# Refining a minibinder against a dipteran ADF-H domain protein

The target is an ADF-H domain-containing protein from Diptera, and the binder is a three-helix minibinder of 63 residues.

Target sequence: LNLVLEKNCYIIPVSHWFYQLQTMTEAQICDISPEAKEEISKFRFRRNASNTALILKIDREKQLVTVDELLDDVAVEDLQEQLPSHQPRYIIYSYKMVHDDSRISYPMCFIFYTPRDSQMELCMLYAKTRMALQREADLTRYYEIRELDDMTEDWLREKLR

Starting binder: MSEEERRRLQRLKRRAEELLERDPEKGEEMLAELMNAAYDSLRNGGSASEILDELESILDRYD

Backbone model:
């Protein structure tokens, strides 16, 4: 079998990739833990929460989306320090945005962090589970990011324009 | 997956392997395209059938 060269640090046989794809299309998406649902609900009903992040992860053994961290007073750049370099995460972020006309808003964003160094199987599981989780959070502002260094306030303000 | 969808996937696998053997450089290009398309479809809530439709469409361009 021919090896497939991946830019992100691994080579896999073609037959292995097709097996992973079959496995992922057959797998159920992860459920959302009661704790995660509760924290998402609290986030949704907060008023004018500024610079607050709910970081969620998949627990593969339990096949559940669970709470990784809940952070108050965290700037967009500070999220970089809270995220693993080799694993995906979901982030619900409430951003205090001061607009050019001095108006203030608190947009709430669903951010899917998928670092290039993540294992392929893990990336697929997070990808497959993403829509159900986003639907639970009831958020339409959806952004993807693959590089931690790109996660900046300027980046977020550009997406929110 | 249905049995029909499993058979479609196996046919895709055979087609991909045949291209890789015949033309390794084109085969690697095709595989990269398949991998990206599958990931994009999974991320956007694609069903098994929708994923297979996209991958078959990609393979057809390399025939």
């Amino acid at each position: 079998l021919n090896l497939v060269l991946e830019k992100n640090c691994y080579i896999i046989p073609v037959s292995h990739w097709f097996y992973q794809l079959q496995t992922m299309t057959e797998a159920q998406i992860c459920d959302i833990s009661p704790e995660a649902k509760e924290e998402i609900s609290k986030f949704r009903f907060r008023r004018n929460a500024s610079n607050t992040a709910l970081i969620l992860k998949i627990d593969r053994e339990k096949q559940l989306v669970t709470v990784d961290e809940l952070l108050d007073d965290v700037a967009v750049e500070d999220l970089q320090e809270q995220l693993p370099s080799h694993q995906p995460r979901y982030i619900i972020y409430s951003y205090k945005m001061v607009h050019d006309d001095s108006r203030i808003s608190y947009p709430m964003c669903f951010i899917f962090y998928t670092p290039r160094d993540s294992q392929m199987e893990l990336c697929m599981l997070y990808a497959k589970t993403r829509m159900a989780l986003q639907r639970e959070a009831d958020l339409t502002r959806y952004y993807e990011i693959r590089e931690l260094d790109d996660m900046t306030e300027d980046w977020l303000r550009e997406k929110l324009r | 997956m249905s049995e029909e969808e499993r058979r479609r996937l196996q046919r895709l696998k055979r087609r991909a392997e045949e291209l890789l053997e015949r033309d390794p450089e084109k085969g690697e290009e095709m595989l990269a395209e398949l991998m990206n398309a599958a990931y994009d479809s999974l991320r956007n809530g694609g069903s098994a059938s929708e994923i297979l439709d996209e991958l078959e469409s990609i393979l057809d361009r390399y025939d």

The site spans the target's helical stretches V14 to E26 and C123 to M131, together with nearby strand residues such as F112 and E144. Nothing here is measured: all structures and effects on binding are computed predictions. Each variant is built from and compared with the baseline, the best design so far. Substitutions always refer to the binder.

## 1. L9A/A48G

The L9A/A48G variant's engagement with the target is predicted to fade sharply. Binder L9 rests against target F18 and Q22, while binder A48 only grazes target T25. The variant yields no reliable pose. Lost leucine packing or a glycine loosening helix 3 could be responsible.

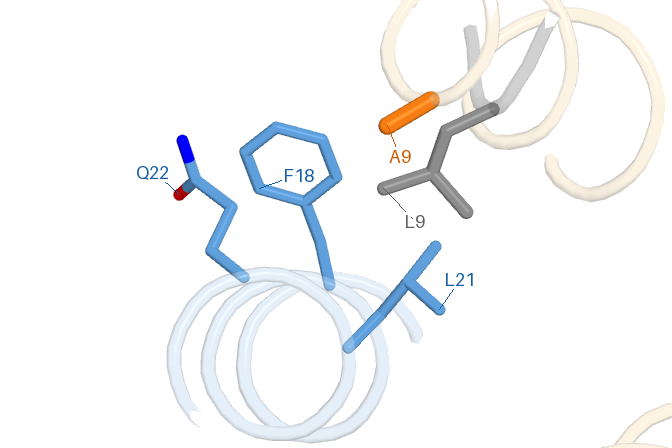
L9A beside target F18, L21 and Q22, with the old side chain gray, the new one orange and target residues blue. Each close-up shows one of several predicted models, with close polar atoms joined by dashes; a bond that most other predictions lack is treated as absent in the text.

## 2. K13T/M35Q

In a word, the prediction for K13T/M35Q is worse. Threonine keeps the lysine's contacts with target S15 and F18. On helix 2, glutamine retains target W17 but loses E6 and M120. A new hydrogen bond from binder Y39 to target T114 apparently does not compensate.

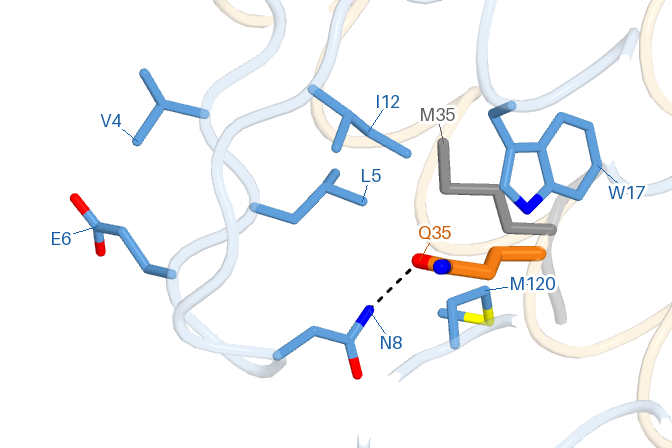
M35Q near target E6, W17 and M120.

## 3. K13M/L42F

Here is the call for K13M/L42F: predicted binding is down. Methionine keeps target F18 but drops S15. Phenylalanine adds target M24, A27 and A127 to the leucine's M124 and K128, yet binder A38 loses target W17. The ring may nudge helix 2 out of place.

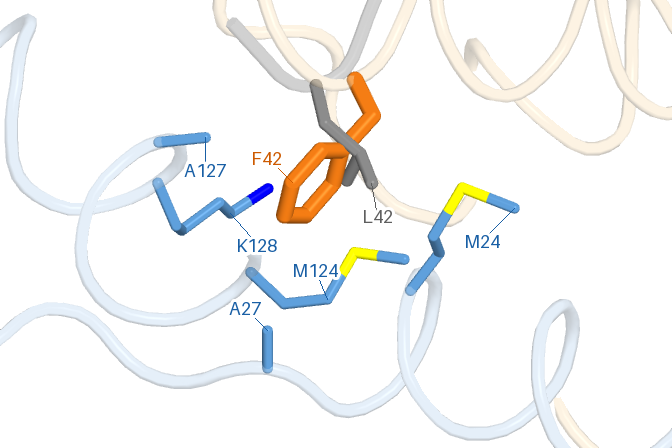
L42F among target M24, A27, M124, A127 and K128.

## 4. L12A/L20V

The L12A/L20V variant's engagement is predicted to intensify, making it the new baseline. Alanine settles against target F18, which the leucine only brushed, and valine preserves contact with target V14. Smaller side chains may let helix 1 seat more comfortably, though neither substitution can be credited alone.

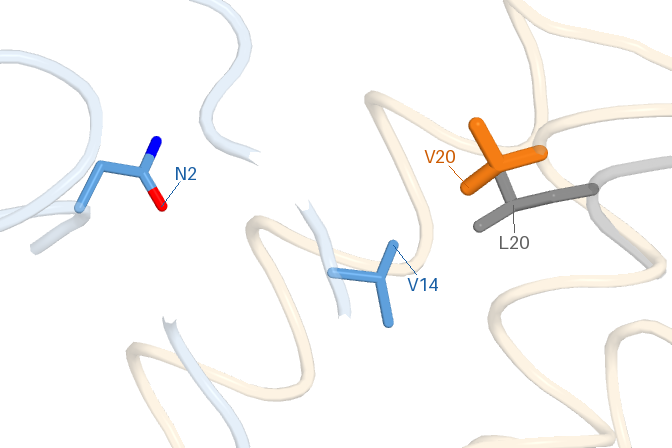
L20V beside target N2 and V14.

## 5. K13E/R43S

In a word, the forecast for K13E/R43S is neutral, so the baseline stays. Glutamate still lies against target S15 and F18. Serine gives up target F112 and a salt bridge to E144, but removes a positive charge near target R130 and adds a hydrogen bond to it. These effects may cancel.

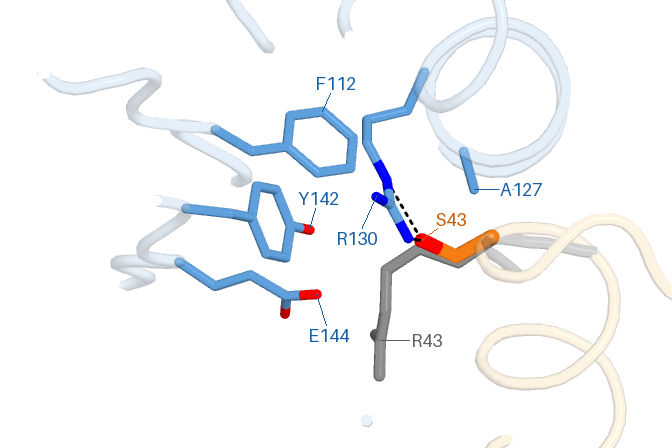
R43S with target F112, A127, R130 and E144.

## 6. L42V/I51T

The call for L42V/I51T is that predicted binding is far down. Binder L42 nestles against target M124 and K128, while binder I51 skims target L21 and T25. The variant cannot be placed with confidence. Valine may be too short, and polar threonine may destabilize helix 3.

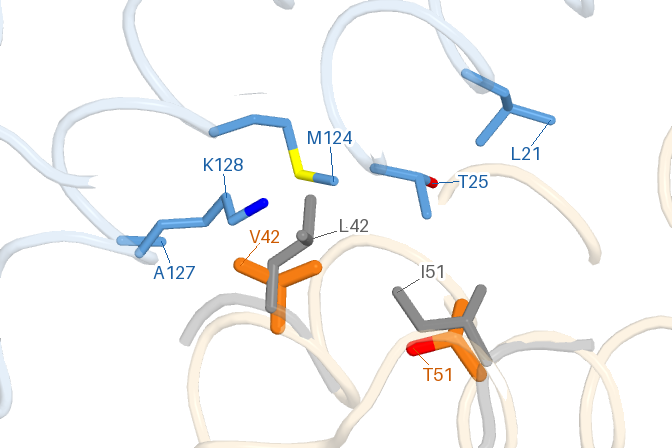
L42V and I51T near target L21, T25, M124 and K128.

## 7. M35Q/R43M

The M35Q/R43M variant's modelled engagement fades greatly. Glutamine keeps target W17 but loses the nonpolar V4, L5 and I12 that binder M35 reaches in this baseline. Methionine at 43 preserves the arginine's packing, without its salt bridge to target E144 or backbone hydrogen bond to R130. Both sets of losses could matter.

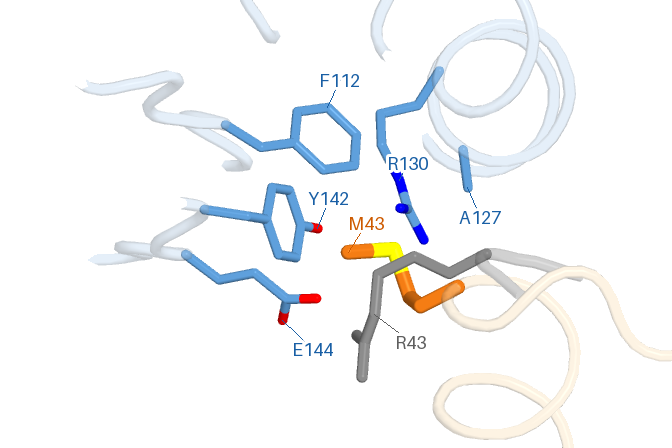
R43M with target F112, A127, R130 and E144.

## 8. L9Q/N36L

One word sums up the prediction for L9Q/N36L: worse. Glutamine still meets target F18 and Q22, even hydrogen bonding to the F18 backbone, but burying an amide may cost more than that bond returns. Leucine at 36 scarcely reaches target N2, on which the asparagine rested.

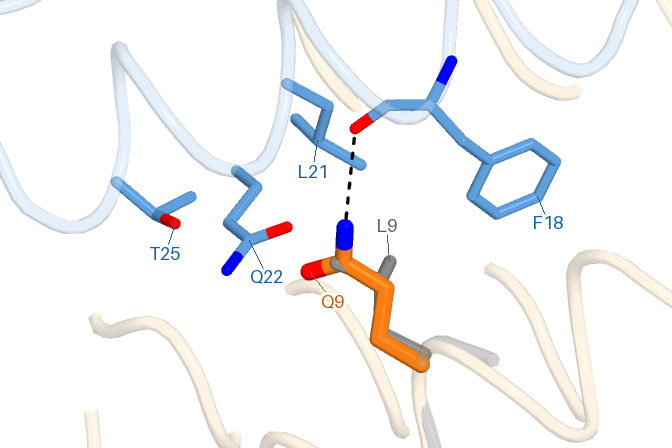
L9Q beside target F18, L21, Q22 and T25.

## 9. E17D/L42I

Here is the call for E17D/L42I: computed binding is steeply down. Aspartate keeps target V14, and isoleucine keeps target M124 and K128 while adding A127, so the contacts do not explain the drop. Both new residues generally suit helices less well than those they replace.

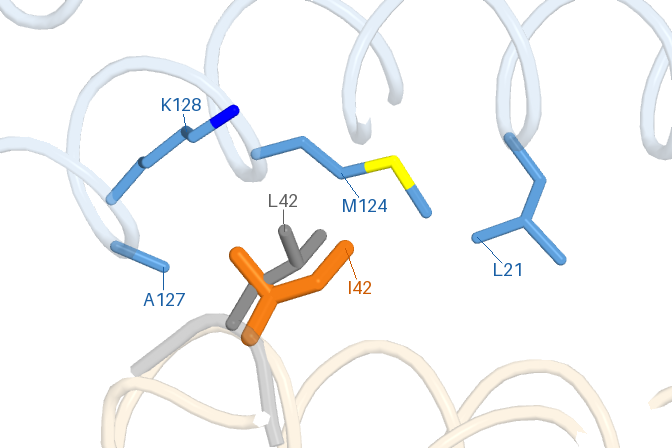
L42I among target L21, M124, A127 and K128.

## 10. K13F/L34E

The K13F/L34E variant's engagement is expected to fade. Phenylalanine gains target V14, but binder A12 and A16 both lose target F18, suggesting that helix 1 shifts. Glutamate at 34 puts a charge against target W17 and L21, a surface that probably prefers leucine.

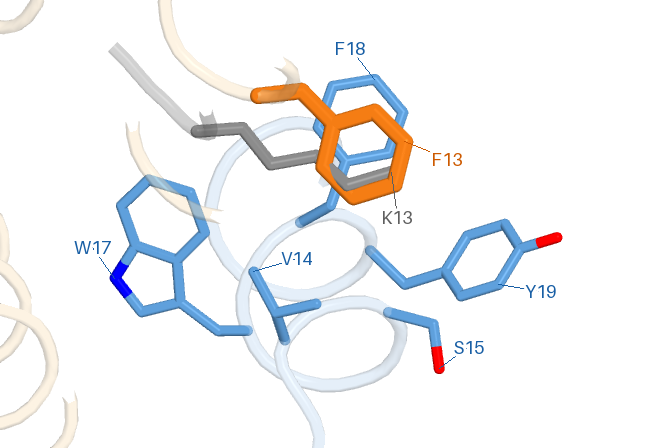
K13F near target V14, S15 and F18.

## 11. L9F/R43S

In a word, L9F/R43S is predicted to be better, and it becomes the baseline. Phenylalanine trades target F18 for L21 while keeping Q22, serine again hydrogen bonds to target R130, and binder L42 gains target M24. R43S was neutral alongside K13E, which points toward the ring as the source of the gain without proving it.

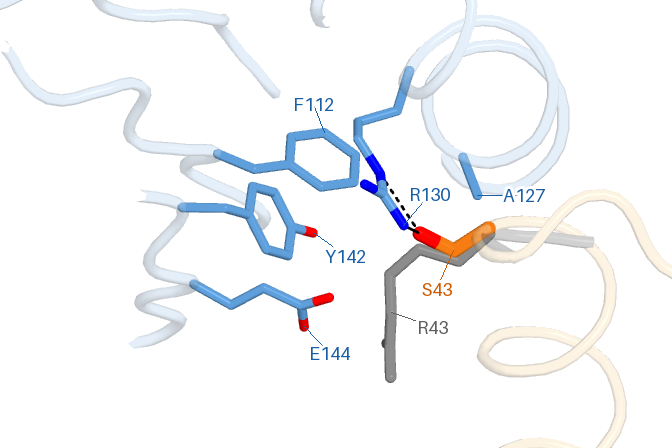
R43S beside target A127, R130, Y142 and E144.

## 12. K13F/L42K

The call for K13F/L42K is that expected binding is far down. No dependable pose emerges. Binder L42 sits among target M24, M124 and K128, where lysine would probably bury a charge next to a like charge. K13F, facing target S15 and F18, may share the blame.

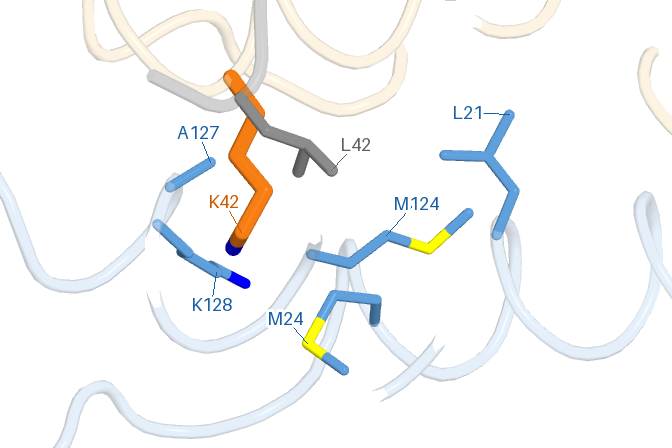
L42K, laid onto the baseline's pose, near target M24, M124 and K128.

## 13. A16M/L42I

The A16M/L42I variant's predicted engagement fades severely. Its placement is too uncertain to read contacts. Binder A16 lies against target F18, where methionine may not fit, and isoleucine's branch near the backbone may suit the site at target M24 and M124 poorly.

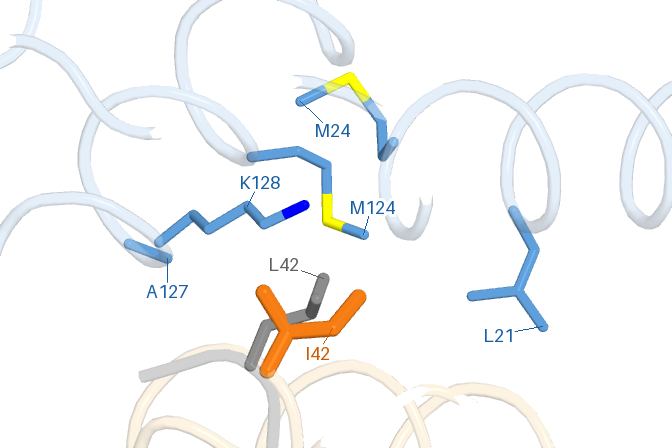
L42I with target L21, M24, M124 and K128.

## 14. R6N/M35E

Summed up in a word, the prediction for R6N/M35E is neutral, and neither is kept. Asparagine swaps a salt bridge with target E26 for a hydrogen bond to Q22. Glutamate leaves target W17, keeps L5 and hydrogen bonds to N8. The new polar contacts may offset the losses.

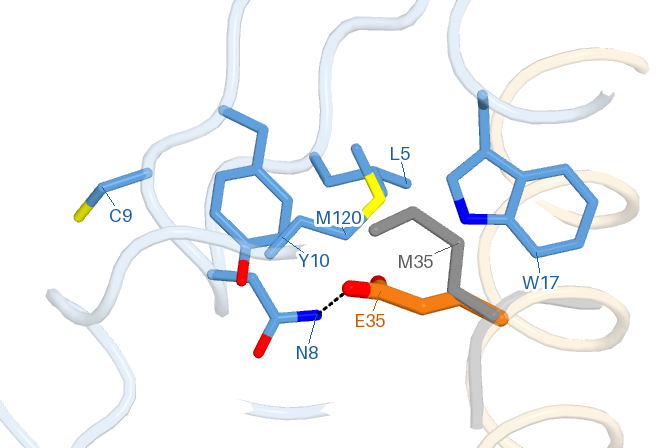
M35E near target L5, N8 and W17.

## 15. R6A/L31V

Here is the call for R6A/L31V: predicted binding is flat, and the baseline stands. Alanine forfeits the salt bridge to target E26, while valine holds target L3 but lets go of V14. Neither lost contact appears essential.

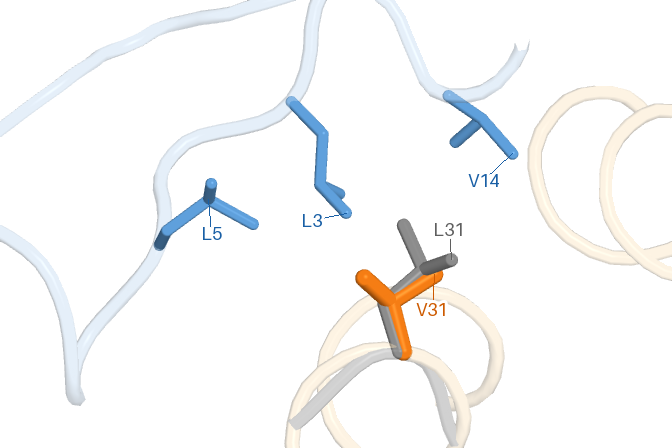
L31V beside target L3, L5 and V14.

## 16. A16I/E28G

The A16I/E28G variant's computed engagement fades sharply. Isoleucine reaches target V14 as well as F18, but binder L34 and A38 lose target W17, as if the added bulk props helix 2 away. Glycine removes only a glancing contact with target V4, though it may also weaken that helix.

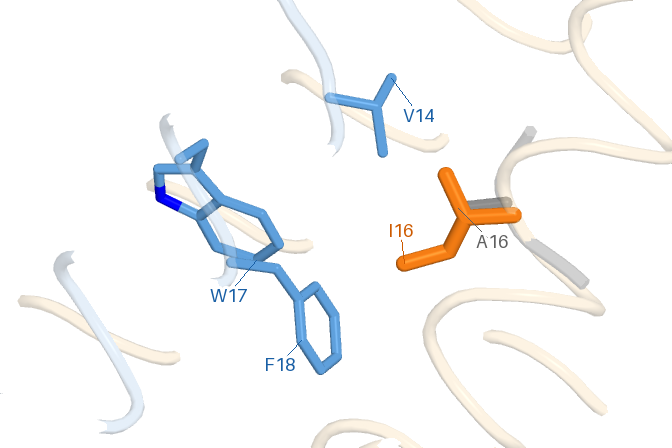
A16I against target V14, W17 and F18.

## 17. K13E/Y39F

In a word, the forecast for K13E/Y39F is better, and both are carried forward. Glutamate keeps target S15 and F18. Where tyrosine touched only target A127, phenylalanine also meets F112, T114 and C123. Shedding the hydroxyl plausibly lets the ring sit deeper in this largely nonpolar patch, although K13E may contribute.

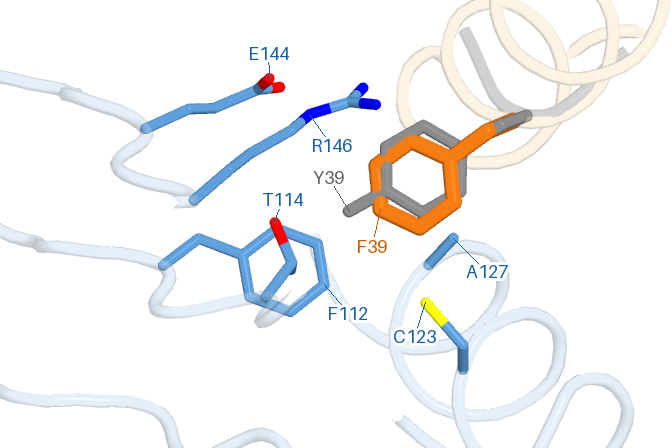
Y39F among target F112, T114, C123 and A127.

## 18. E28M/L34F

The call for E28M/L34F is that modelled binding is far down. Methionine finds target C9 and Y10, where glutamate had no stable partner, and phenylalanine adds target L21 to W17. Meanwhile binder V20, L42 and A48 lose target L1, M24 and T25, respectively, so the local gains may disturb the overall fit.

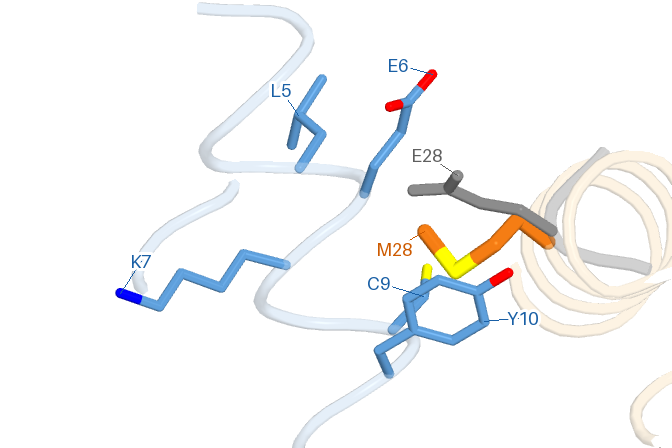
E28M near target E6, C9 and Y10.

## What the predictions favor

The best design is variant 17, carrying L9F/L12A/K13E/L20V/Y39F/R43S. It is predicted to bind far better than the start, with a confidently modelled interface.

Final binder: MSEEERRRFQRAERRAEELVERDPEKGEEMLAELMNAAFDSLSNGGSASEILDELESILDRYD

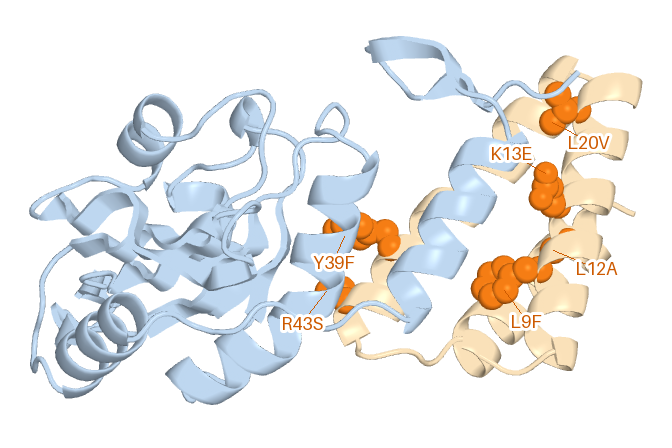
The final complex, with the target pale blue, the binder pale orange and side chains that differ from the start as orange spheres.

On binder helix 1, the predictions favor phenylalanine at 9 against target L21 and Q22, alanines at 12 and 16 around target F18, and valine at 20. Position 13 accepts glutamate, and the salt bridge from position 6 seems dispensable.

On binder helix 2, they favor L34 and A38 against target W17, phenylalanine at 39 toward target F112 and C123, and a small hydrogen-bonding serine at 43 beside target R130. Binder L42, set among target L21, M24 and M124, looks especially worth preserving, since every variant replacing it fares worse.

Because substitutions come in pairs, these preferences remain inferences. The predictions argue against bulk at binder position 16, alanine or glutamine at 9, charge or a ring at 34, glutamine at 35, and glycine within helices. Above all, they favor snug packing that leaves neighboring contacts intact over simply touching more of the target.